# A nanobody against ribosomal protein uS8

A tryptophan ends the chain of the bacterial small ribosomal subunit protein uS8, and its broad aromatic ring forms part of the site that this nanobody is modeled to cover. The binder is varied by one or a few mutations at a time, and each variant is compared with the reference, the best design up to that point. All structures and binding effects described here are computed, and none is measured.

Target sequence: MDTIADFLTAIRNGYLAKRETITVNVSKTRLEIVKILKEAGFVSDFTVIEEKPVSKLTVTLRYFEKDLPAIAGIKRVSKPSVRIHKAYNEIPLTLSGAGLTIVSTSKGLMAGKQASKNHLGGEIICQVW

Starting nanobody: QVQLQESGGGLVQAGGSLRLSCAVSGSVSYIFKLDWYRQAPGKQRELVASLTRLEYTDYADSVKGRFTITRDNAKNTVYLQMNSLKPEDTAVYYCHALVLLRPFEPDSEEYWGQGTQVTVSS

Structure prediction before any mutation:
């Protein structure tokens, strides 16, 4: 079971269907990812809705000129079956820096450019473009 | 499949201004980044300004505060407004595009314009 991949798929499918929002079960990792996506401009906003048995994370998707999604694609890189770790200076750039690489470091999840700047390596979680 | 055509170069006195234009044409899947580069004789081509699909801009330190990259989506044109020009800004200026090569893969292809000469006299 790969809960990160499920979240990324929900986002991709939401954009393909031109939805205003998507809603998934919240988790610490999903919340960390969506914070990075919002800061990078790939989503518009997010909220946590308290519910039982599991709270929900609602993500507001971002579009330009009504139809153009902010995310063209998302790729899960490190999987539970095949983990991919890189040193700070080996973190891959997505689309020569036009996209986003998300890295799990000892200091938490962050954008790859931030990890490189802080000399932090880690697990390459996903690429977004 | 993407064509870039620069215009607006020329001769200008130090302290003056120019606005470069880059008309973008052809068929593309996605243009992810539009840039201006410049190359002075005997020097390496260097990035001057960039504009991403998410509307983030970045500038070389040597031009910050003097140059501004903008875009007009209706005209498919990117601009470089160059103010407070110095003789050191003399170069051929190139428009550059980073374009998605295939859907759903983070692969890209680069396209370049022919270049336009900017000459700043002292």
């Amino acid at each position: 079971m790969d809960t990160i991949a499920d979240f990324l798929t929900a986002i991709r499918n939401g954009y393909l269907a031109k939805r205003e929002t998507i809603t998934v079960n919240v988790s610490k990792t999903r919340l960390e990812i969506v914070k990075i996506l919002k800061e990078a401009g790939f989503v518009s906003d997010f909220t946590v809705i308290e519910e039982k048995p599991v709270s929900k994370l609602t993500v507001t998707l971002r579009y330009f000129e009504k139809d153009l999604p902010a995310i063209a694609g998302i790729k899960r890189v490190s999987k539970p079956s095949v983990r991919i770790h890189k040193a700070y200076n080996e973190i891959p750039l997505t689309l020569s820096g036009a996209g986003l690489t998300i890295v799990s470091t000892s200091k938490g999840l962050m954008a790859g450019k931030q990890a490189s700047k802080n000399h932090l390596g880690g697990e390459i979680i996903c690429q977004v473009w | 499949q993407v064509q870039l055509q620069e215009s607006g170069g020329g001769l200008v006195q130090a302290g003056g201004s120019l606005r470069l234009s880059c008309a973008v044409s052809g068929s593309v899947s996605y243009i992810f980044k539009l840039d201006w580069y410049r190359q002075a004789p005997g020097k390496q081509r260097e990035l001057v300004a960039s504009l991403t699909r998410l509307e983030y801009t970045d500038y070389a330190d040597s031009v910050k505060g003097r140059f501004t990259i903008t875009r007009d989506n209706a005209k498919n044109t990117v601009y470089l407004q160059m103010n407070s020009l110095k003789p050191e800004d003399t170069a051929v200026y190139y428009c550059h595009a980073l374009v998605l090569l295939r859907p759903f893969e983070p692969d890209s292809e680069e396209y370049w314009g022919q270049g336009t000469q900017v000459t700043v006299s002292s």

Residues are numbered consecutively along each chain, without an antibody numbering scheme. In the starting model, the binder's F32 in CDR1 and L100 and P106 in CDR3 gather around the target's W129, with F32 and P106 also meeting target L95. In CDR2, R53 hydrogen-bonds to the backbone of target P69 and A70, L54 rests against target F42, F64 and A70, and Y56 lies beside target A40.

1. Here is what F to L at position 32 does to this binder: it lowers the predicted affinity. The CDR1 phenylalanine spans target A72, L95 and W129, whereas leucine reaches only L95. The smaller side chain probably covers too little of this nonpolar patch, and new contacts from the binder's F104 to target R12 and A72 do not make up the difference.

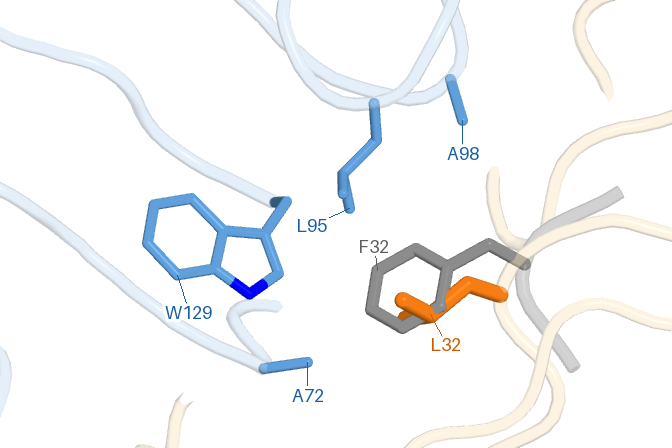
F to L at position 32 is shown near target A72, L95, A98 and W129, with the old side chain gray, the new one orange and target residues blue. Only one of the repeated predictions is pictured each time, with dashes for its possible hydrogen bonds; a bond that most other predictions lack is treated as absent in the text.

2. The variant combining Y to D at position 30, F to L at position 32 and Y to L at position 56 should bind about as well as the reference. Neither residue at position 30 holds a lasting contact, and L32 again keeps only target L95. L56 still touches target A40 but cannot form the tyrosine's hydrogen bonds to the E39 and A40 backbone. The added mutations appear to offset the cost of L32, though their shares cannot be separated. The starting design remains the reference.

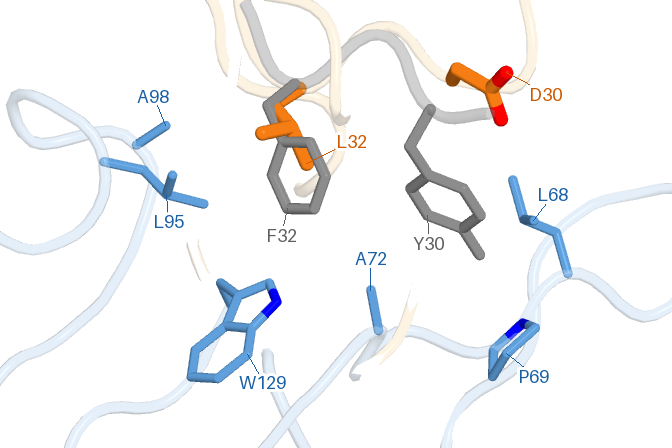
F to L at position 32 and Y to D at position 30 are shown with target L68, P69, A72, L95 and W129.

3. Together, R to G at position 53, F to S at position 104 and D to L at position 107 strongly disfavor predicted binding. The model gives no reliable placement for this variant, so its contacts cannot be read. In the reference, F104 and D107 of CDR3 only graze the target, while R53 bonds to the backbone of target P69 and A70. Losing the arginine is a plausible cause, but it is not tested alone.

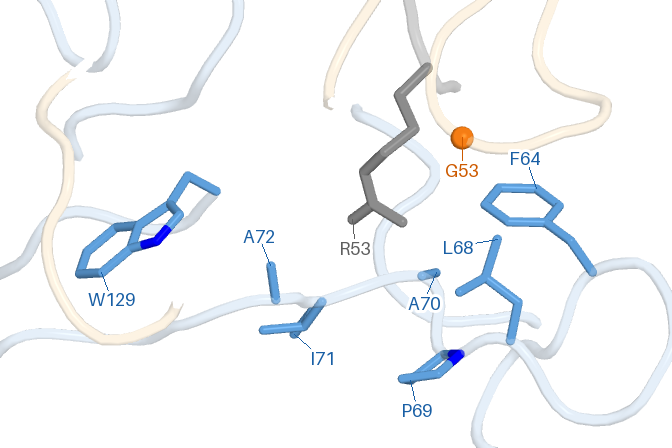
R to G at position 53 is shown with target F64, P69, A70 and A72.

4. The modeled complex suggests that Y to Q at position 56 tightens binding. Glutamine keeps a hydrogen bond to the backbone of target A40, while giving up the bond to E39 and the ring's contact with A40. Nearby, the binder's L54 gains target G41 and its E55 gains target F64. A slimmer polar side chain may let CDR2 settle more closely. This variant becomes the reference.

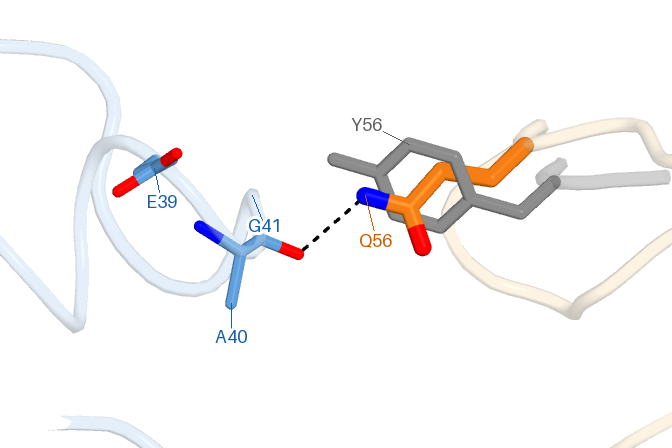
Y to Q at position 56 is shown beside target E39, A40 and G41.

5. Versus the reference, P to E at position 106 is predicted to bind worse. The CDR3 proline lies against target L95 and W129, but glutamate finds no stable partner. The binder shifts, bringing Y30 onto the target while R53 loses its bond to target P69 and L54 leaves target G41 and F64. A flexible, charged residue seems a poor substitute for a rigid ring on this nonpolar surface.

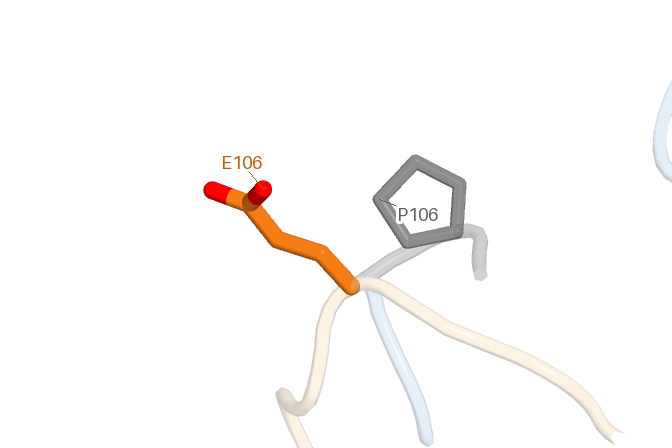
P to E at position 106 is shown with the old binder laid onto the new pose and no target residue near enough to draw.

6. Swapped into the reference, L to P at position 54 severely impairs predicted binding. Proline still meets target G41, F42 and F64, but loses A70 and the backbone hydrogen bond to target R62. The binder's Q56 also lets go of target A40. Proline lacks an amide hydrogen and restricts the backbone, so it probably distorts this part of CDR2.

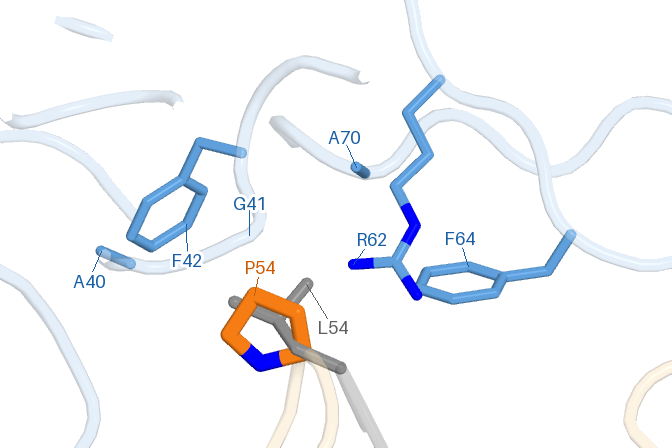
L to P at position 54 is shown among target G41, F42, R62, F64 and A70.

7. Here is what L to S at position 54, E to F at position 55 and F to W at position 104 do together: they sharply lower the predicted affinity. Serine retains the backbone bond to target R62 but abandons G41, F42, F64 and A70. F55 touches target F64, as the glutamate does. W104 reaches much further than phenylalanine, meeting target R12, L16 and I71 to G73. The emptied site around position 54 likely outweighs that gain, although the mutations are confounded.

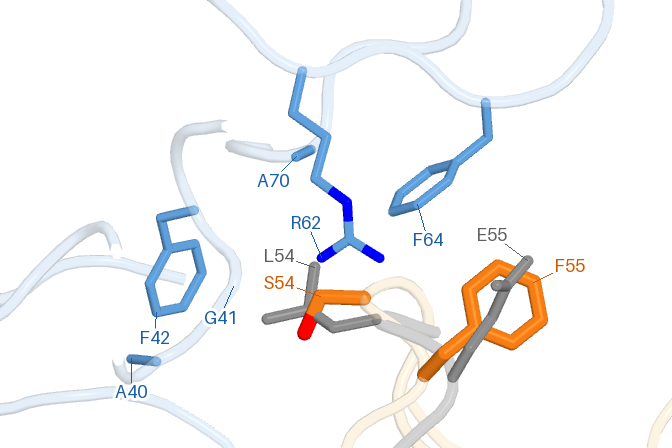
L to S at position 54 and E to F at position 55 are shown with target F42, R62, F64 and A70.

8. The variant with E to S at position 105 should bind less tightly than the reference. The CDR3 glutamate only brushes target W129, whereas the serine's backbone hydrogen-bonds to it. The binder's Y30 and F104 also gain contacts, while P106 loses target L95. These mostly added contacts do not readily explain the decline.

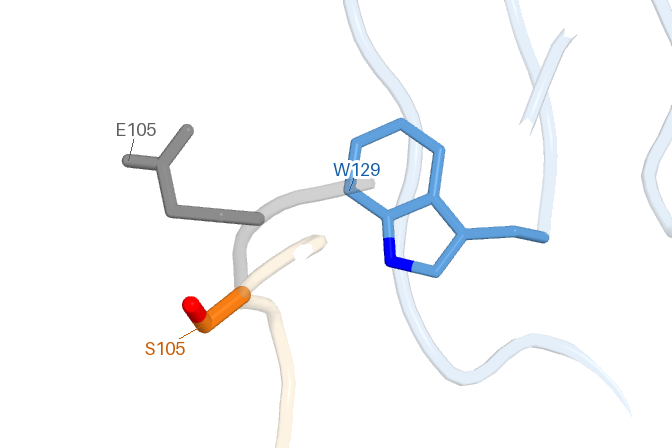
E to S at position 105 is shown beside target W129.

9. Within CDR2, T to N at position 52 favors binding in the prediction. Neither side chain keeps contact with the target, so the interface offers no direct explanation. An effect on the shape of the loop bearing R53 and L54 is possible. The mutation is carried forward into a new reference.

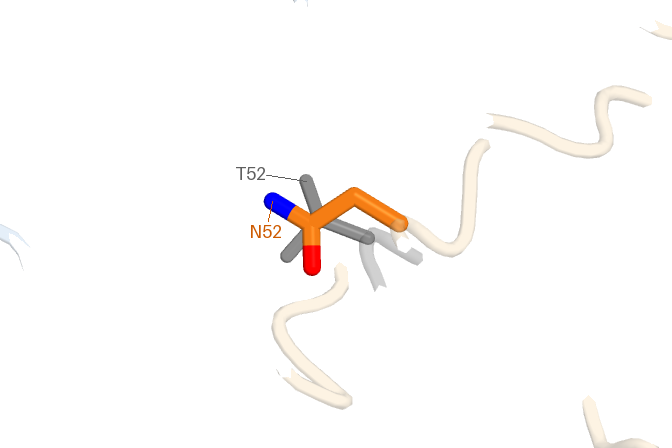
T to N at position 52 is shown with no target residue close enough to draw.

10. The modeled complex suggests that D to N at position 58 leaves binding essentially unchanged. This CDR2 position stays clear of the target with either residue, which may be why removing its charge matters little. The reference keeps its aspartate.

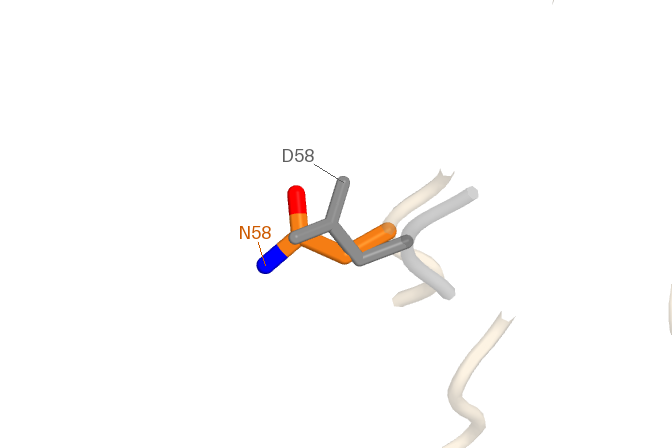
D to N at position 58 is shown, with no target residue in range.

11. Versus the reference, F to W at position 104 is predicted to bind about equally well. Phenylalanine skims target W129, and tryptophan only skims A72 and W129, without the reach it has in variant 7. The binder's E105 trades a salt bridge with target K75 for a backbone bond to W129. A larger ring apparently adds little while it remains at the margin, and the mutation is not kept.

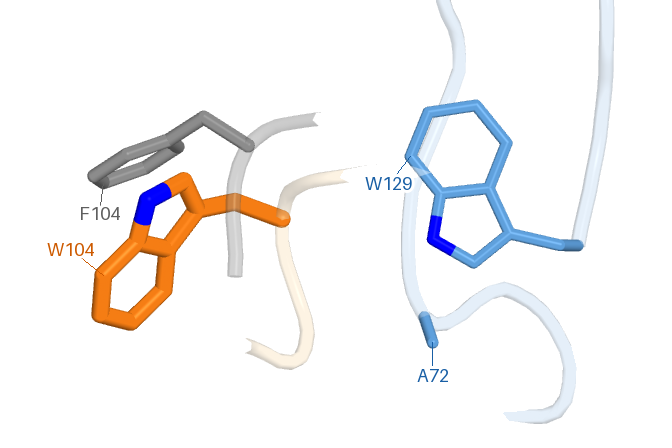
F to W at position 104 is shown near target A72 and W129.

12. Swapped into the reference, L to F at position 54 weakens predicted binding. The ring retains target G41, F42 and F64 but loses A70. The binder's E55 and Q56 also lose their holds on target F64 and A40. Being hydrophobic is seemingly not enough here, and leucine's branched shape appears to fit better.

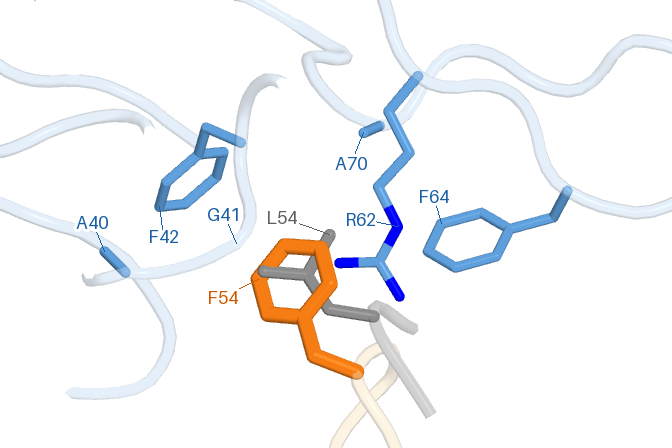
L to F at position 54 is shown among target A40, G41, F42, F64 and A70.

13. Here is what L to F at position 98 does to this binder: it greatly lowers the predicted affinity. The CDR3 leucine rests against target L95, whereas phenylalanine meets S96 instead. A nonpolar partner is exchanged for a polar one, but that alone hardly accounts for so large a drop. The ring may also fit poorly at the base of the loop.

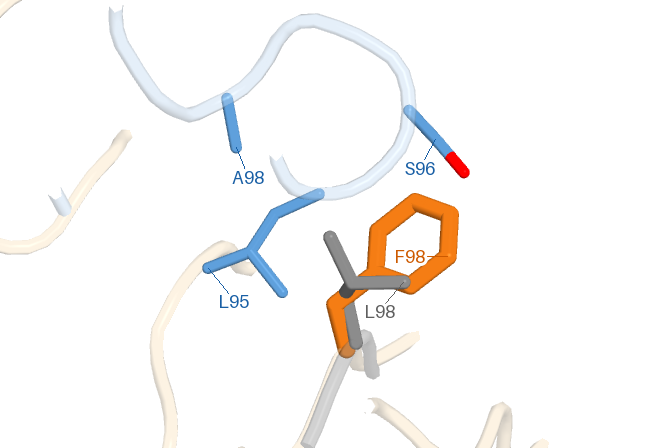
L to F at position 98 of the binder is shown with target L95, S96 and A98.

14. The variant with R to G at position 53, L to F at position 54 and S to I at position 108 should bind far less tightly than the reference. The binder moves, glycine loses the bond to target P69, and F54 keeps only target F42. In CDR3, I108 engages target L95 and W129, where serine has just a glancing contact with L95 and S96. That added nonpolar contact appears unable to compensate for a loosened CDR2.

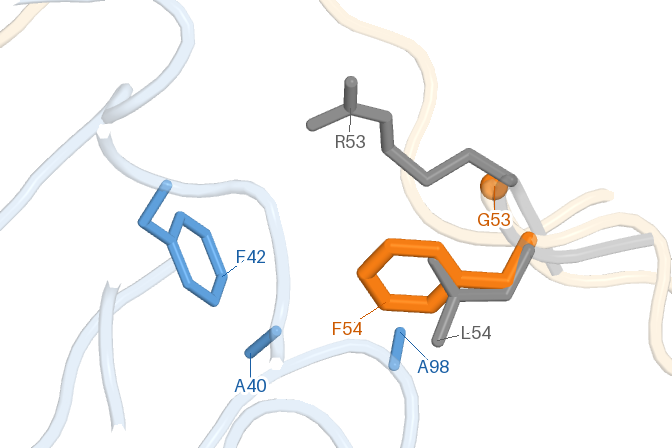
L to F at position 54 and R to G at position 53 are shown with target A40, F42 and A98, the old binder laid onto the new pose.

15. Within CDR3, P to M at position 103, F to W at position 104 and E to S at position 105 jointly favor predicted binding. M103 lies against target P69 and A72, where proline has only a faint hold on A72 and W129. W104 now nestles among target R12, Y15, L16 and I71 to I74, and its backbone hydrogen-bonds to that of A72. S105 gives up the salt bridge to target K75 and bonds through its backbone to W129. Neither W104 nor S105 helps alone in earlier references, and M103 is never isolated, so the gain belongs to the set. Replacing the proline may help the loop seat the tryptophan. All three mutations enter the reference.

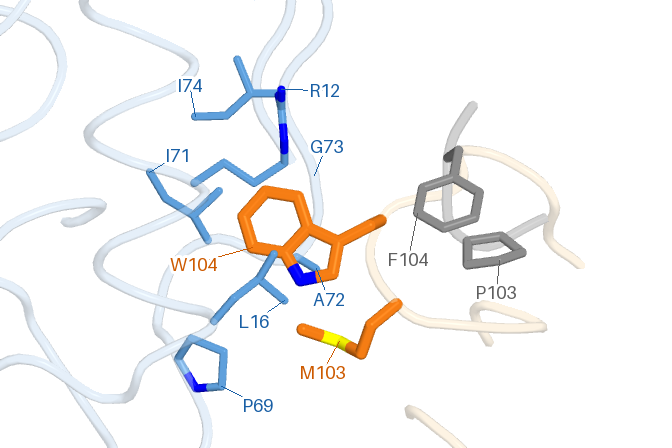
F to W at position 104 and P to M at position 103 are shown with target R12, L16, P69 and I71 to I74.

16. The modeled complex suggests that L to P at position 54, now in the updated reference, greatly loosens binding. Proline keeps target G41 and F42 but loses F64, A70 and the backbone bond to R62. The binder's R53 also loses its bonds to target P69 and A70. As in variant 6, the damage spreads to a neighbor, which points to a distorted CDR2.

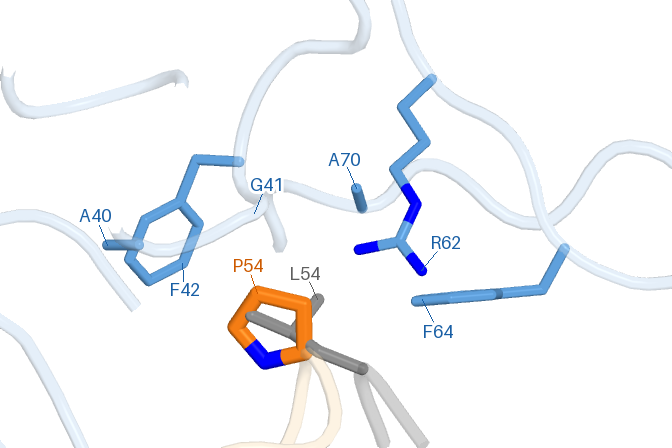
L to P at position 54 is shown with target G41, F42, R62, F64 and A70.

17. Versus the reference, the combination of R to A at position 53, L to Y at position 98 and S to Y at position 105 is predicted to bind much worse. Alanine cannot reproduce the arginine's bonds to target P69 and A70, and Y105 loses the backbone bond to target W129. Y98 touches target L95 more fully than leucine does here, although an aromatic residue at this position also fares badly in variant 13. Any of the three could contribute.

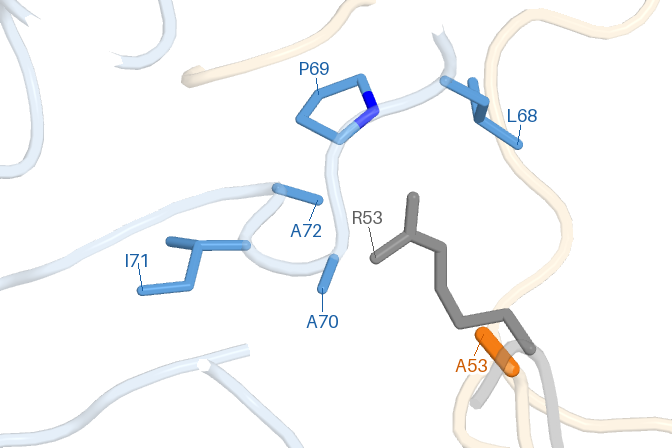
R to A at position 53 is shown beside target L68 to A72.

18. Swapped into the reference, F to L at position 32 impairs predicted binding. Phenylalanine covers target L95, A98 and W129, while leucine only brushes the first two. The binder's L54, E55 and L100 each lose a contact as well. As in variant 1, leucine seems too small to reach the target's tryptophan.

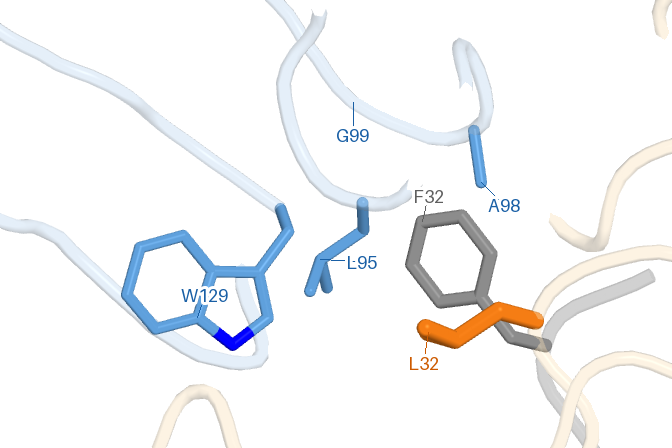
F to L at position 32 is shown with target L95, A98, G99 and W129.

The best design overall is variant 15, which is predicted to bind far better than the starting nanobody and has a confidently modeled interface. It carries T to N at position 52, Y to Q at position 56, P to M at position 103, F to W at position 104 and E to S at position 105.

Final nanobody: QVQLQESGGGLVQAGGSLRLSCAVSGSVSYIFKLDWYRQAPGKQRELVASLNRLEQTDYADSVKGRFTITRDNAKNTVYLQMNSLKPEDTAVYYCHALVLLRMWSPDSEEYWGQGTQVTVSS

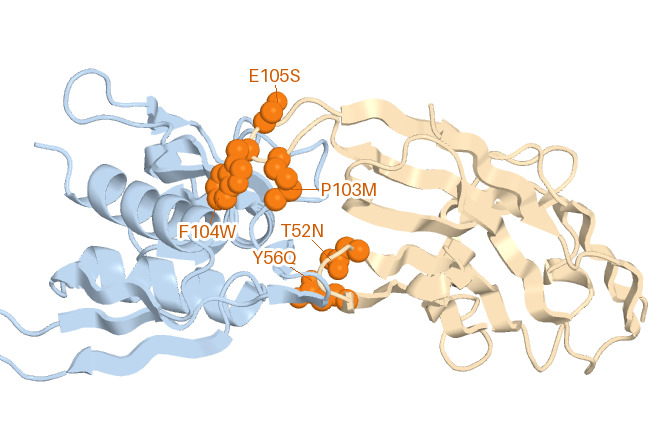
The final complex is shown with the target pale blue, the binder pale orange and the side chains that differ from the start as orange spheres.

The predictions favor a binder that covers three nonpolar areas and hydrogen-bonds to the exposed backbone around them. Target L95 and W129 call for an aromatic ring at binder position 32, supported by L100 and P106. Target F42, F64 and A70 suit leucine at position 54, flanked by R53 and Q56, which bond to the target's backbone, with N52 preferred for reasons the contacts leave open. The area around target R12, Y15, L16 and I71 to I74 takes tryptophan at position 104, which pays off only in company with M103 and S105 among these variants.

The predictions disfavor leucine at position 32, proline or phenylalanine at 54, phenylalanine at 98 and glutamate at 106. Every variant that removes R53, or puts serine at 54 or tyrosine at 98, also fares badly, though always alongside other mutations. Added contacts elsewhere do not rescue a variant that disturbs R53 or L54.